The target, a MarR-family DNA-binding transcriptional regulator from Vibrio, had this sequence: MKSSSIERHIAHLSQCLRETITTQMAKQHISLSFFQGLILLHIGEFERCTAHDLVVQTKKDKAQITRLVNELIELKMVVREKSQQDKRQSLLSLTDEGIVLFAQIKQLRAEIKQQMTQGLSDGQQQQLQQWLGVMERNLSH

The starting binder, a nanobody numbered sequentially along its chain, was: QVQLVESGGALVQPGGSLRLSCAASGFTGPIYLMRWYRQAPGKEREWVAGMRVRGGSLSYEDSVKGRFTISRDDARNTVYLQMNSLKPEDTAVYYCNVVAYGQYWGQGTQVTVSS

The site lay mainly on the target helix spanning D96 to Q107, along with nearby L94 and T95 and the stretch from G44 to E47. It offered a hydrophobic patch, I99, V100, F102 and A103, flanked by charged side chains. The binder approached it with Y32 and L33 of CDR1, R52 and R54 of CDR2, and V99 and Y101 of CDR3. Nothing here was measured, and every structure and outcome came from computation.

The first candidate carried Y32I/Y101E. Binder Y32 had rested against target F102 and A103, and binder Y101 against target K106 and Q107. Binding was predicted to worsen sharply, and no reliable complex emerged. Glutamate might have paired with the target's lysine, but the loss of two broad aromatic surfaces, or of just one, apparently mattered more.

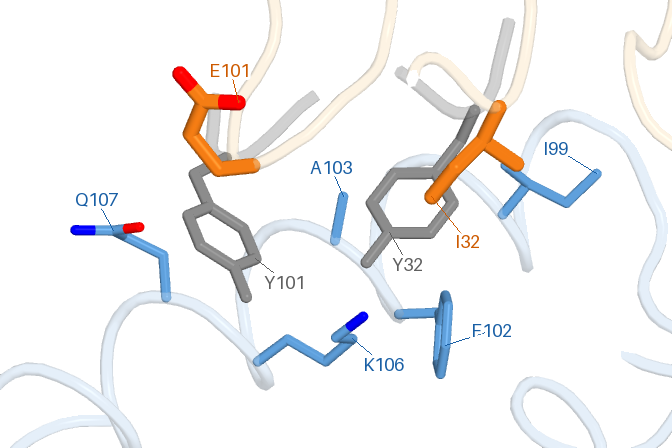
Y32I/Y101E near target F102, A103, K106 and Q107, with old side chains gray, new ones orange and target residues blue. Dashes in these pictures mark polar contacts in a single prediction; the description keeps to bonds found in a majority of the models.

Y32F/L33I altered that same binder tyrosine and its neighbor L33, which lay against target D96 and I99. Compared with the best design so far, this binder showed a large loss of predicted affinity. Its position on the target became uncertain. These were conservative mutations, removing a hydroxyl and moving a branch point, which suggested that CDR1 needed a precise fit.

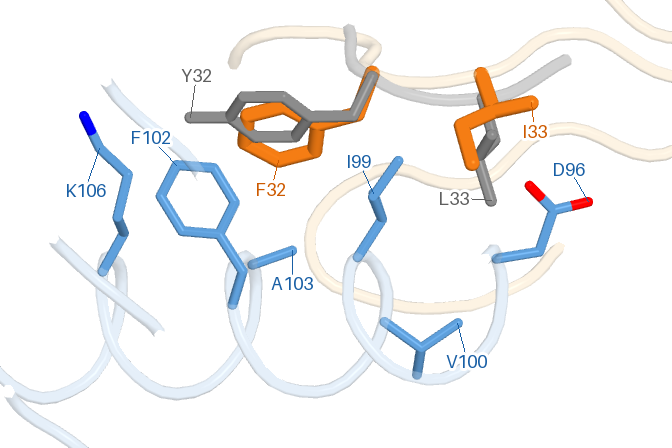
Y32F/L33I beside target D96, I99, F102 and A103.

L33S/Y101N put small polar residues where the binder had met target D96 and I99, and K106 and Q107. By prediction, this variant may well bind far less tightly than the best design so far. No dependable arrangement was found. Serine probably could not cover the target's I99 as leucine had, although the asparagine may have contributed.

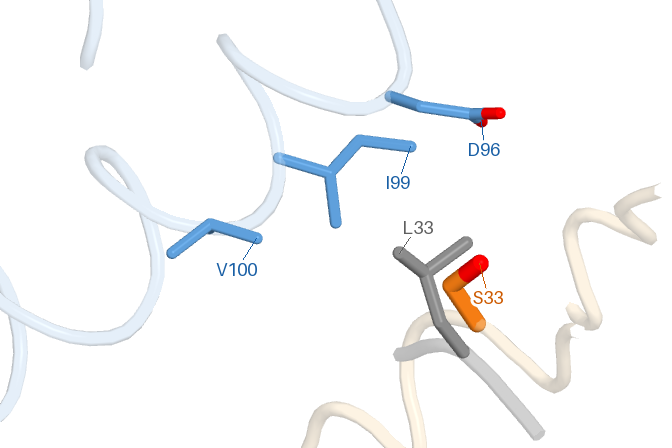
L33S beside target D96, I99 and V100.

Y32H/A100S changed the binder's ring on target F102 and A103, and an alanine that only grazed target A103. With these mutations, the binder was expected to grip the target worse. Binder H32 lay against target I99 and F102, S100 still grazed A103, and binder Y101 lost its contact with target K106. The smaller, more polar ring may have been a poorer cover for the hydrophobic patch.

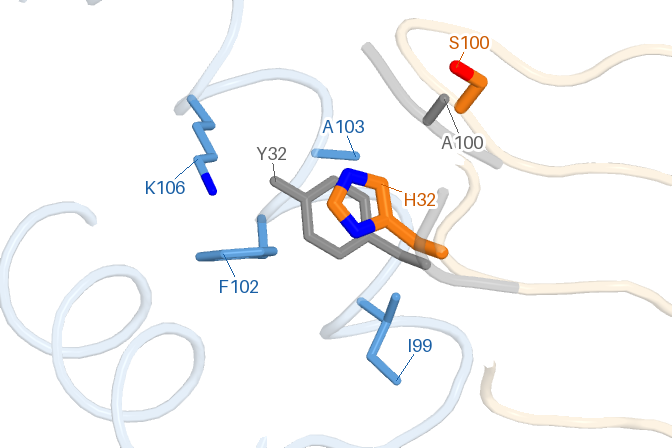
Y32H/A100S near target I99, F102, A103 and K106.

Y32H/L33R combined the histidine with an arginine in place of the binder leucine touching target D96 and I99. I read the prediction as a large loss for binding. The binder no longer settled convincingly on the target. Since histidine had kept a defined complex in the preceding candidate, arginine was the likelier cause, perhaps because it brought bulk and charge against the target's I99.

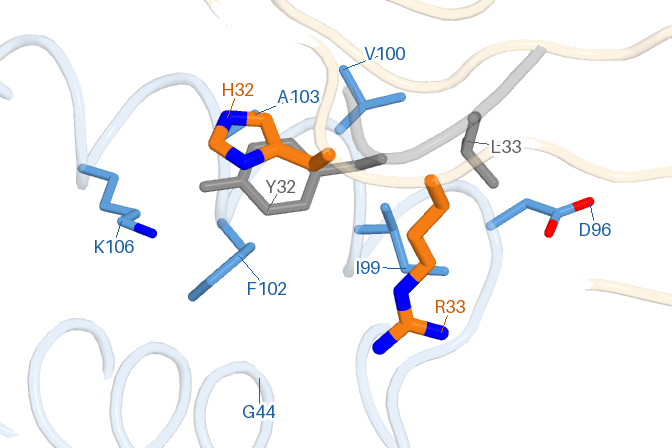
Y32H/L33R near target D96, I99, F102 and A103.

R54I/A100V changed the binder's lightly contacting alanine and its R54, which had hydrogen-bonded to the backbone of target G44 and E45 and leaned on E45 and E47. Predicted binding held, and the starting design stayed in place. Binder I54 made no lasting contact, V100 just brushed target A103, and Y101 again left target K106. The arginine's hydrogen bonds thus seemed dispensable, unless the valine compensated. Exposed hydrogen bonds often add little, because water can replace them.

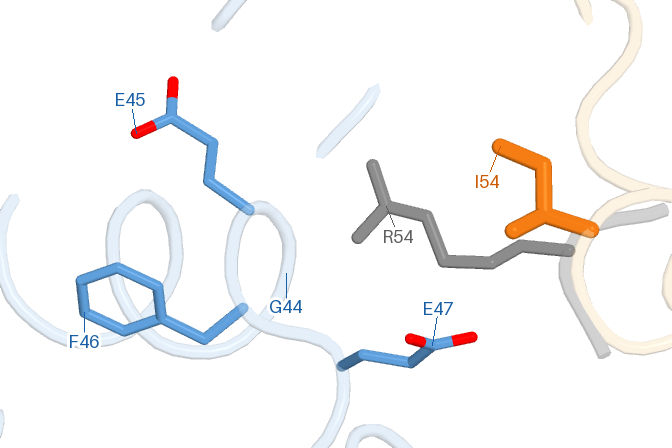
R54I near target G44, E45 and E47.

Y32I/Y101W replaced the binder tyrosine on target F102 and A103 with isoleucine, and the one on target K106 and Q107 with a larger ring. Against the best design so far, the computed affinity fell steeply. No trustworthy complex formed. Two different partners had now failed to rescue Y32I, which cast suspicion on the lost ring at binder position 32.

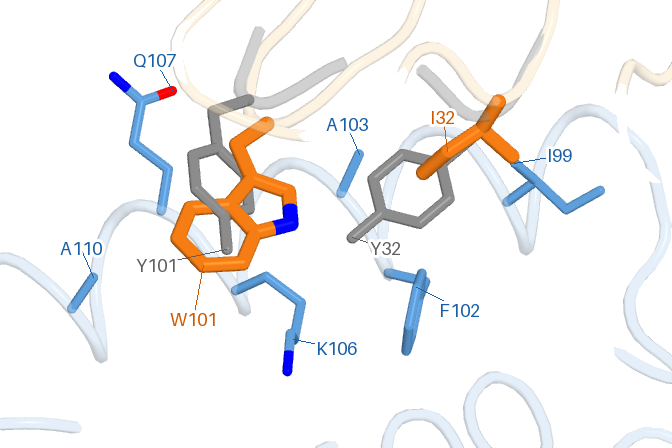
Y32I/Y101W near target F102, A103, K106 and Q107.

Y32I/L33V placed two beta-branched residues where the binder's CDR1 had covered target D96, I99, F102 and A103. This variant may well bind much less tightly, according to the prediction. Its placement was unresolved. Both new side chains were hydrophobic but shorter, so reach and shape probably counted as well as oiliness.

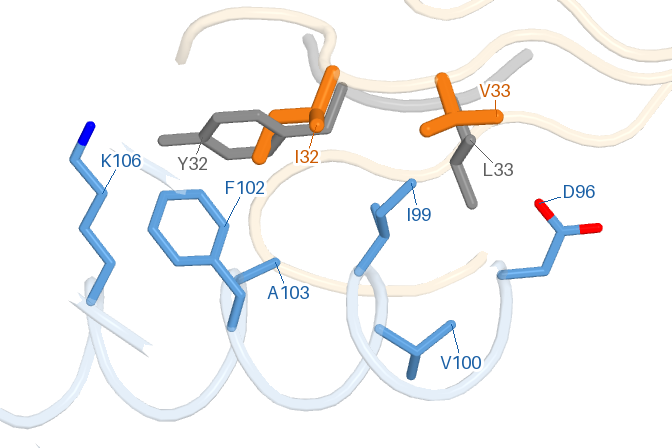
Y32I/L33V beside target D96, I99, F102 and A103.

R52V/R54S removed both CDR2 arginines. Binder R52 had hydrogen-bonded to the backbone of target L94, formed a salt bridge with D96 and lain against I99, while R54 had reached the target's G44, E45 and E47. The modelled binder gripped the target far worse and found no clear resting place. Because R54 had been replaced earlier without evident cost, R52 looked the more serious loss; valine could supply neither its charge nor its hydrogen bond.

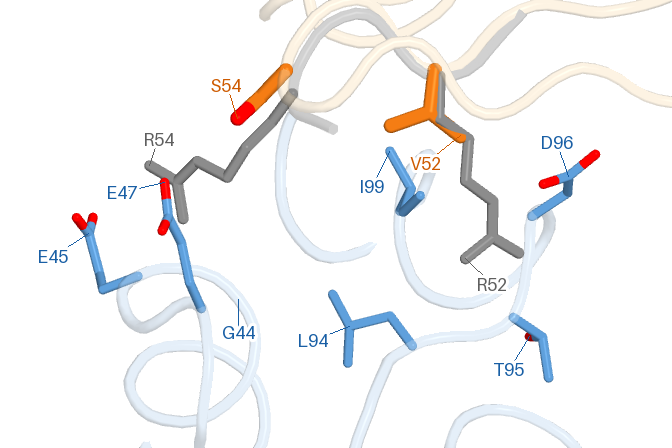
R52V/R54S laid onto the earlier design's pose, near target G44, E45, L94, D96 and I99.

G55N/Y101A changed a binder glycine with no persistent target contact and the tyrosine on target K106 and Q107. As I see it, this was a predicted gain for binding, and it became the best design so far, with both mutations carried forward. Binder N55 stayed clear of the target, and A101 touched only Q107. Elsewhere, binder Y32 now also reached target I99, and R54 formed a salt bridge with target E45, though close to the like-charged K106. Removing the bulky ring may have let the binder seat better, but the asparagine could also have helped by reshaping CDR2.

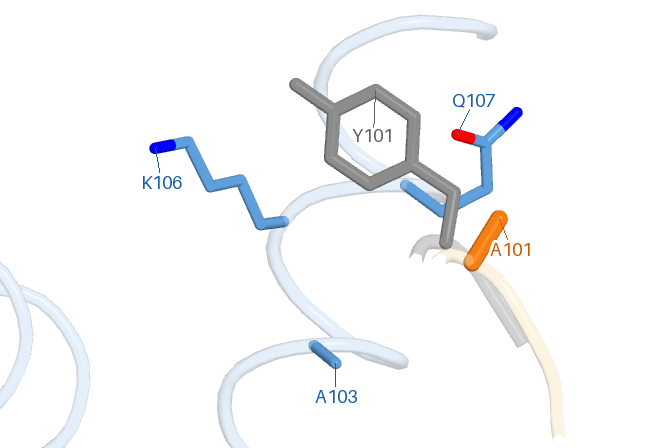
Y101A beside target A103, K106 and Q107.

Y32G/R35S/R54V was made on this new background. Binder Y32 had covered target I99, F102 and A103, R35 had skimmed D96 and V100, and R54 had bonded to G44 and E45. Binding was computed to worsen greatly, leaving no credible complex. Glycine would have uncovered the hydrophobic patch, and two positive charges vanished near acidic target residues; their separate costs could not be told apart.

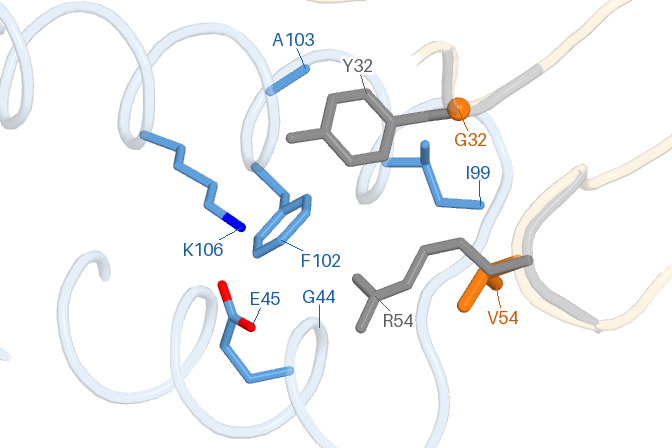
Y32G and R54V laid onto the earlier design's pose, near target G44, E45, I99, F102 and A103.

N55D/V99I/A101G changed the binder's noncontacting asparagine, its valine on target V100 and its alanine on target Q107. Relative to the best design so far, the candidate showed a loss of predicted affinity. Binder D55 made no steady contact, I99 still met target V100, and G101 only brushed target A103 and Q107. Glycine may have given up useful packing and loosened CDR3, or aspartate may have been unwelcome near an acidic surface.

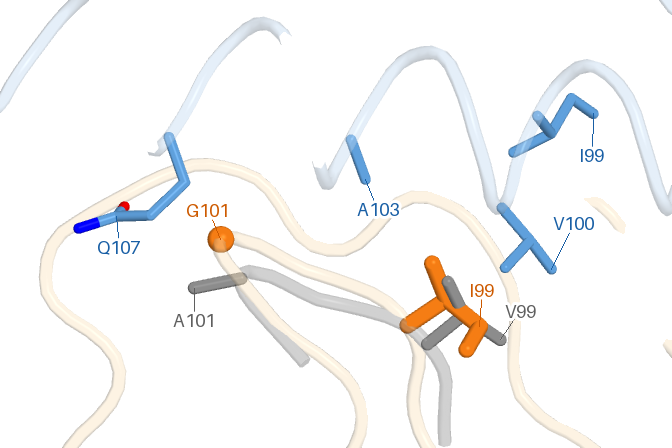
V99I and A101G near target I99, V100, A103 and Q107.

L33P/R52K altered the two binder residues that shared target D96 and I99, the arginine also bonding to L94. Judged by the prediction, this variant may well bind far more weakly. It could not be placed with confidence. Proline could have distorted the CDR1 backbone, while lysine kept the charge but lacked the flat guanidinium group that lets arginine engage several partners at once.

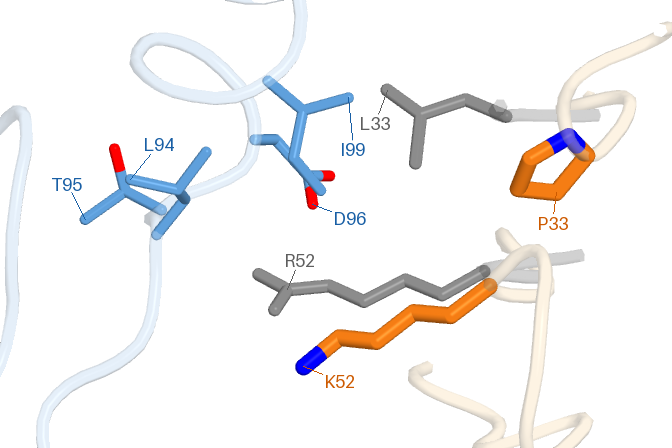
L33P/R52K laid onto the earlier design's pose, beside target L94, D96 and I99.

R35W/R52V/V99A changed the binder arginine skimming target D96 and V100, the arginine holding L94, D96 and I99, and the valine against target V100. With these, the binder was expected to grip much worse, and its orientation was left undefined. The target's D96 had lost both neighboring positive charges, a plausible cause, though tryptophan's bulk or alanine's smaller surface could have added to the damage.

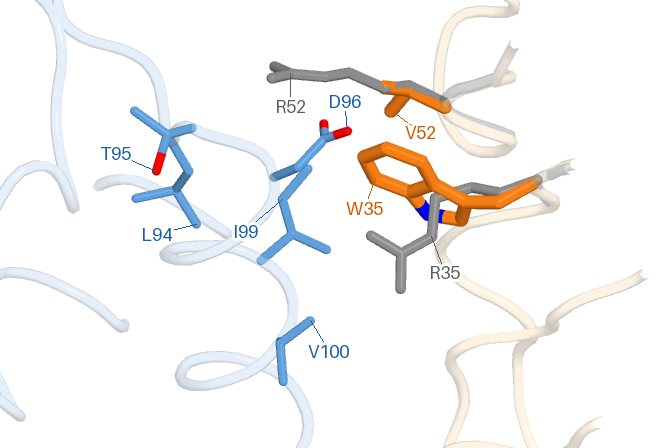
R35W and R52V laid onto the earlier design's pose, near target L94, D96, I99 and V100.

L33V/R54K shortened the binder leucine on target D96 and I99 and exchanged the arginine at target G44 and E45 for lysine. To my eye, the result was a large predicted loss for binding. No convincing complex remained. Position 54 had accepted a more drastic substitution before, so I suspected the valine, which may have left a gap over the target's I99.

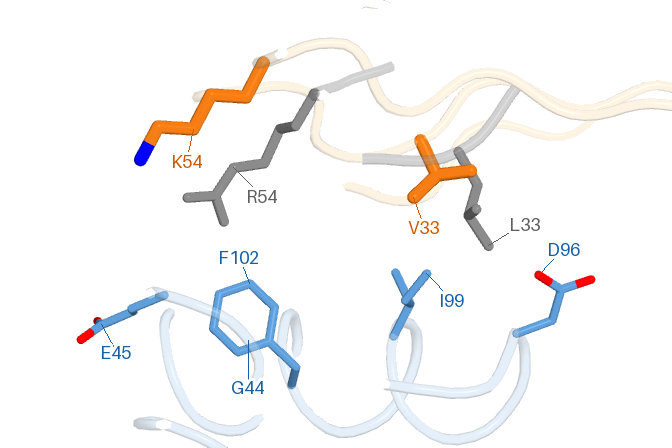
L33V/R54K near target G44, E45, D96 and I99.

V53P/A100S/Q103N involved three peripheral binder residues: V53 had no steady contact, A100 grazed target A103, and Q103 grazed target V100. Predicted binding improved, and all three mutations were carried forward in the new best design so far. The new residues touched the target no more than the old, so their contacts did not explain the gain. Binder R35, however, now formed a salt bridge with target D96, while R54 kept only its bond to G44. Proline may have stiffened CDR2, but no mutation was isolated, and A100S had also appeared in a weaker candidate.

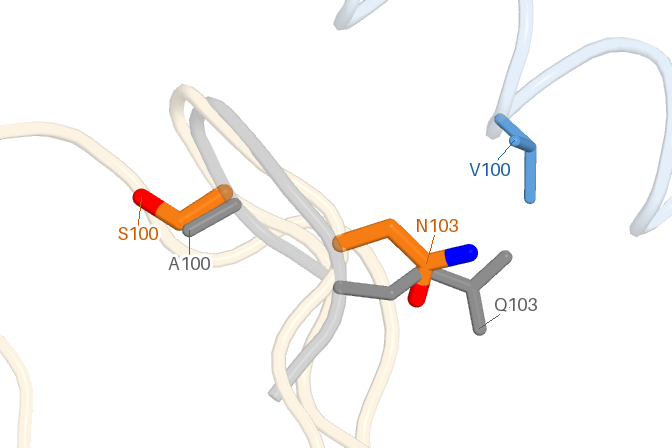
A100S and Q103N near target V100.

R35P/R54F/S100G removed the binder's R35 salt bridge to target D96, its R54 hydrogen bond to target G44, and the serine grazing target A103. Compared with the best design so far, this binder showed a large drop in computed affinity and had no well-defined position. Proline was my main suspect, since it erased the charge and tends to disrupt a beta strand such as the one holding position 35.

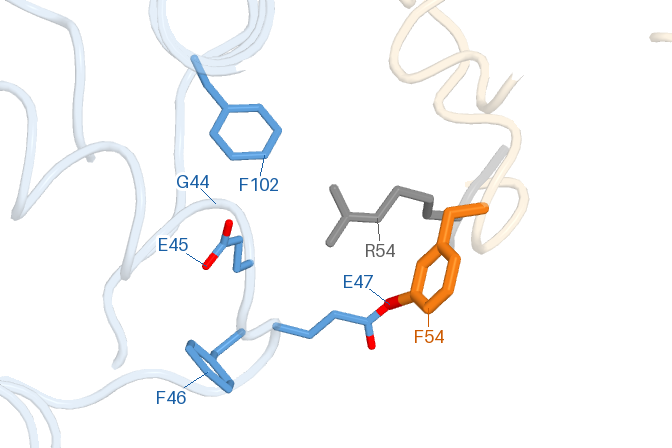
R54F near target G44, E45, E47 and F102.

Y32V/L33M/R52K changed all three binder residues that converged on target I99 and between them also held L94, D96, F102 and A103. On the prediction, this variant may well bind much less tightly than the best design so far. No reliable binding mode survived. Each replacement kept some hydrophobicity or charge, but together they probably lost the shape that fitted around the target's I99.

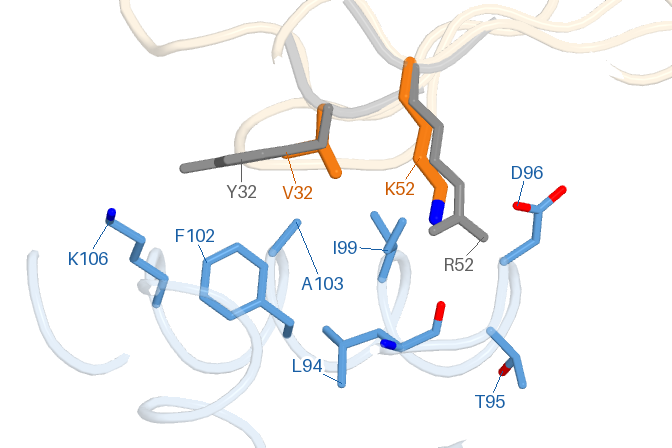
Y32V and R52K laid onto the earlier design's pose, near target L94, D96, I99, F102 and A103.

The best design overall carried V53P/G55N/A100S/Y101A/Q103N. It was predicted to bind far better than the start, with moderate confidence in its interface, and its sequence was: QVQLVESGGALVQPGGSLRLSCAASGFTGPIYLMRWYRQAPGKEREWVAGMRPRNGSLSYEDSVKGRFTISRDDARNTVYLQMNSLKPEDTAVYYCNVVSAGNYWGQGTQVTVSS

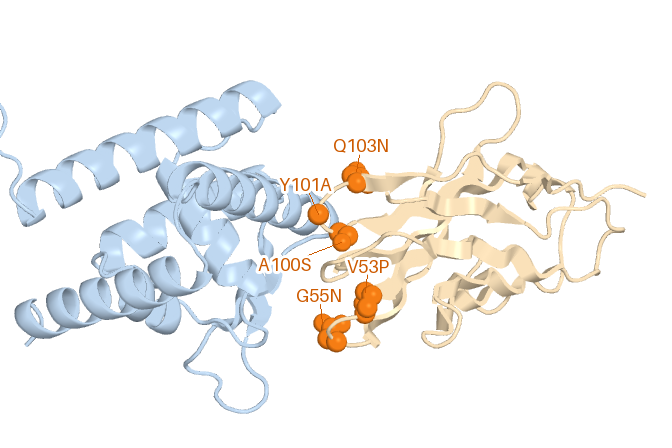
The whole final complex, with the target pale blue, the binder pale orange and side chains that differ from the start as orange spheres.

For this target, the predictions favored a close-fitting cover on the hydrophobic patch and positive charge beside D96. On the binder, that meant tyrosine at 32 over target I99, F102 and A103, leucine at 33 against D96 and I99, arginine at 52 engaging L94, D96 and I99, and arginine at 35 as a second partner for D96. Every candidate that altered one of these fared worse, even with similar side chains, although none was changed alone. Binder V99 supplied a compact hydrophobic contact with target V100, while R54, bonded to the backbone of target G44, appeared more negotiable.

The predicted gains came at the margins, from combinations that included alanine at binder position 101, proline at 53 and small polar residues at 55, 100 and 103. The predictions argued against shrinking or reshaping the binder's side chains at 32 and 33, putting polar or charged residues at 33, and stripping the arginines from around the target's D96.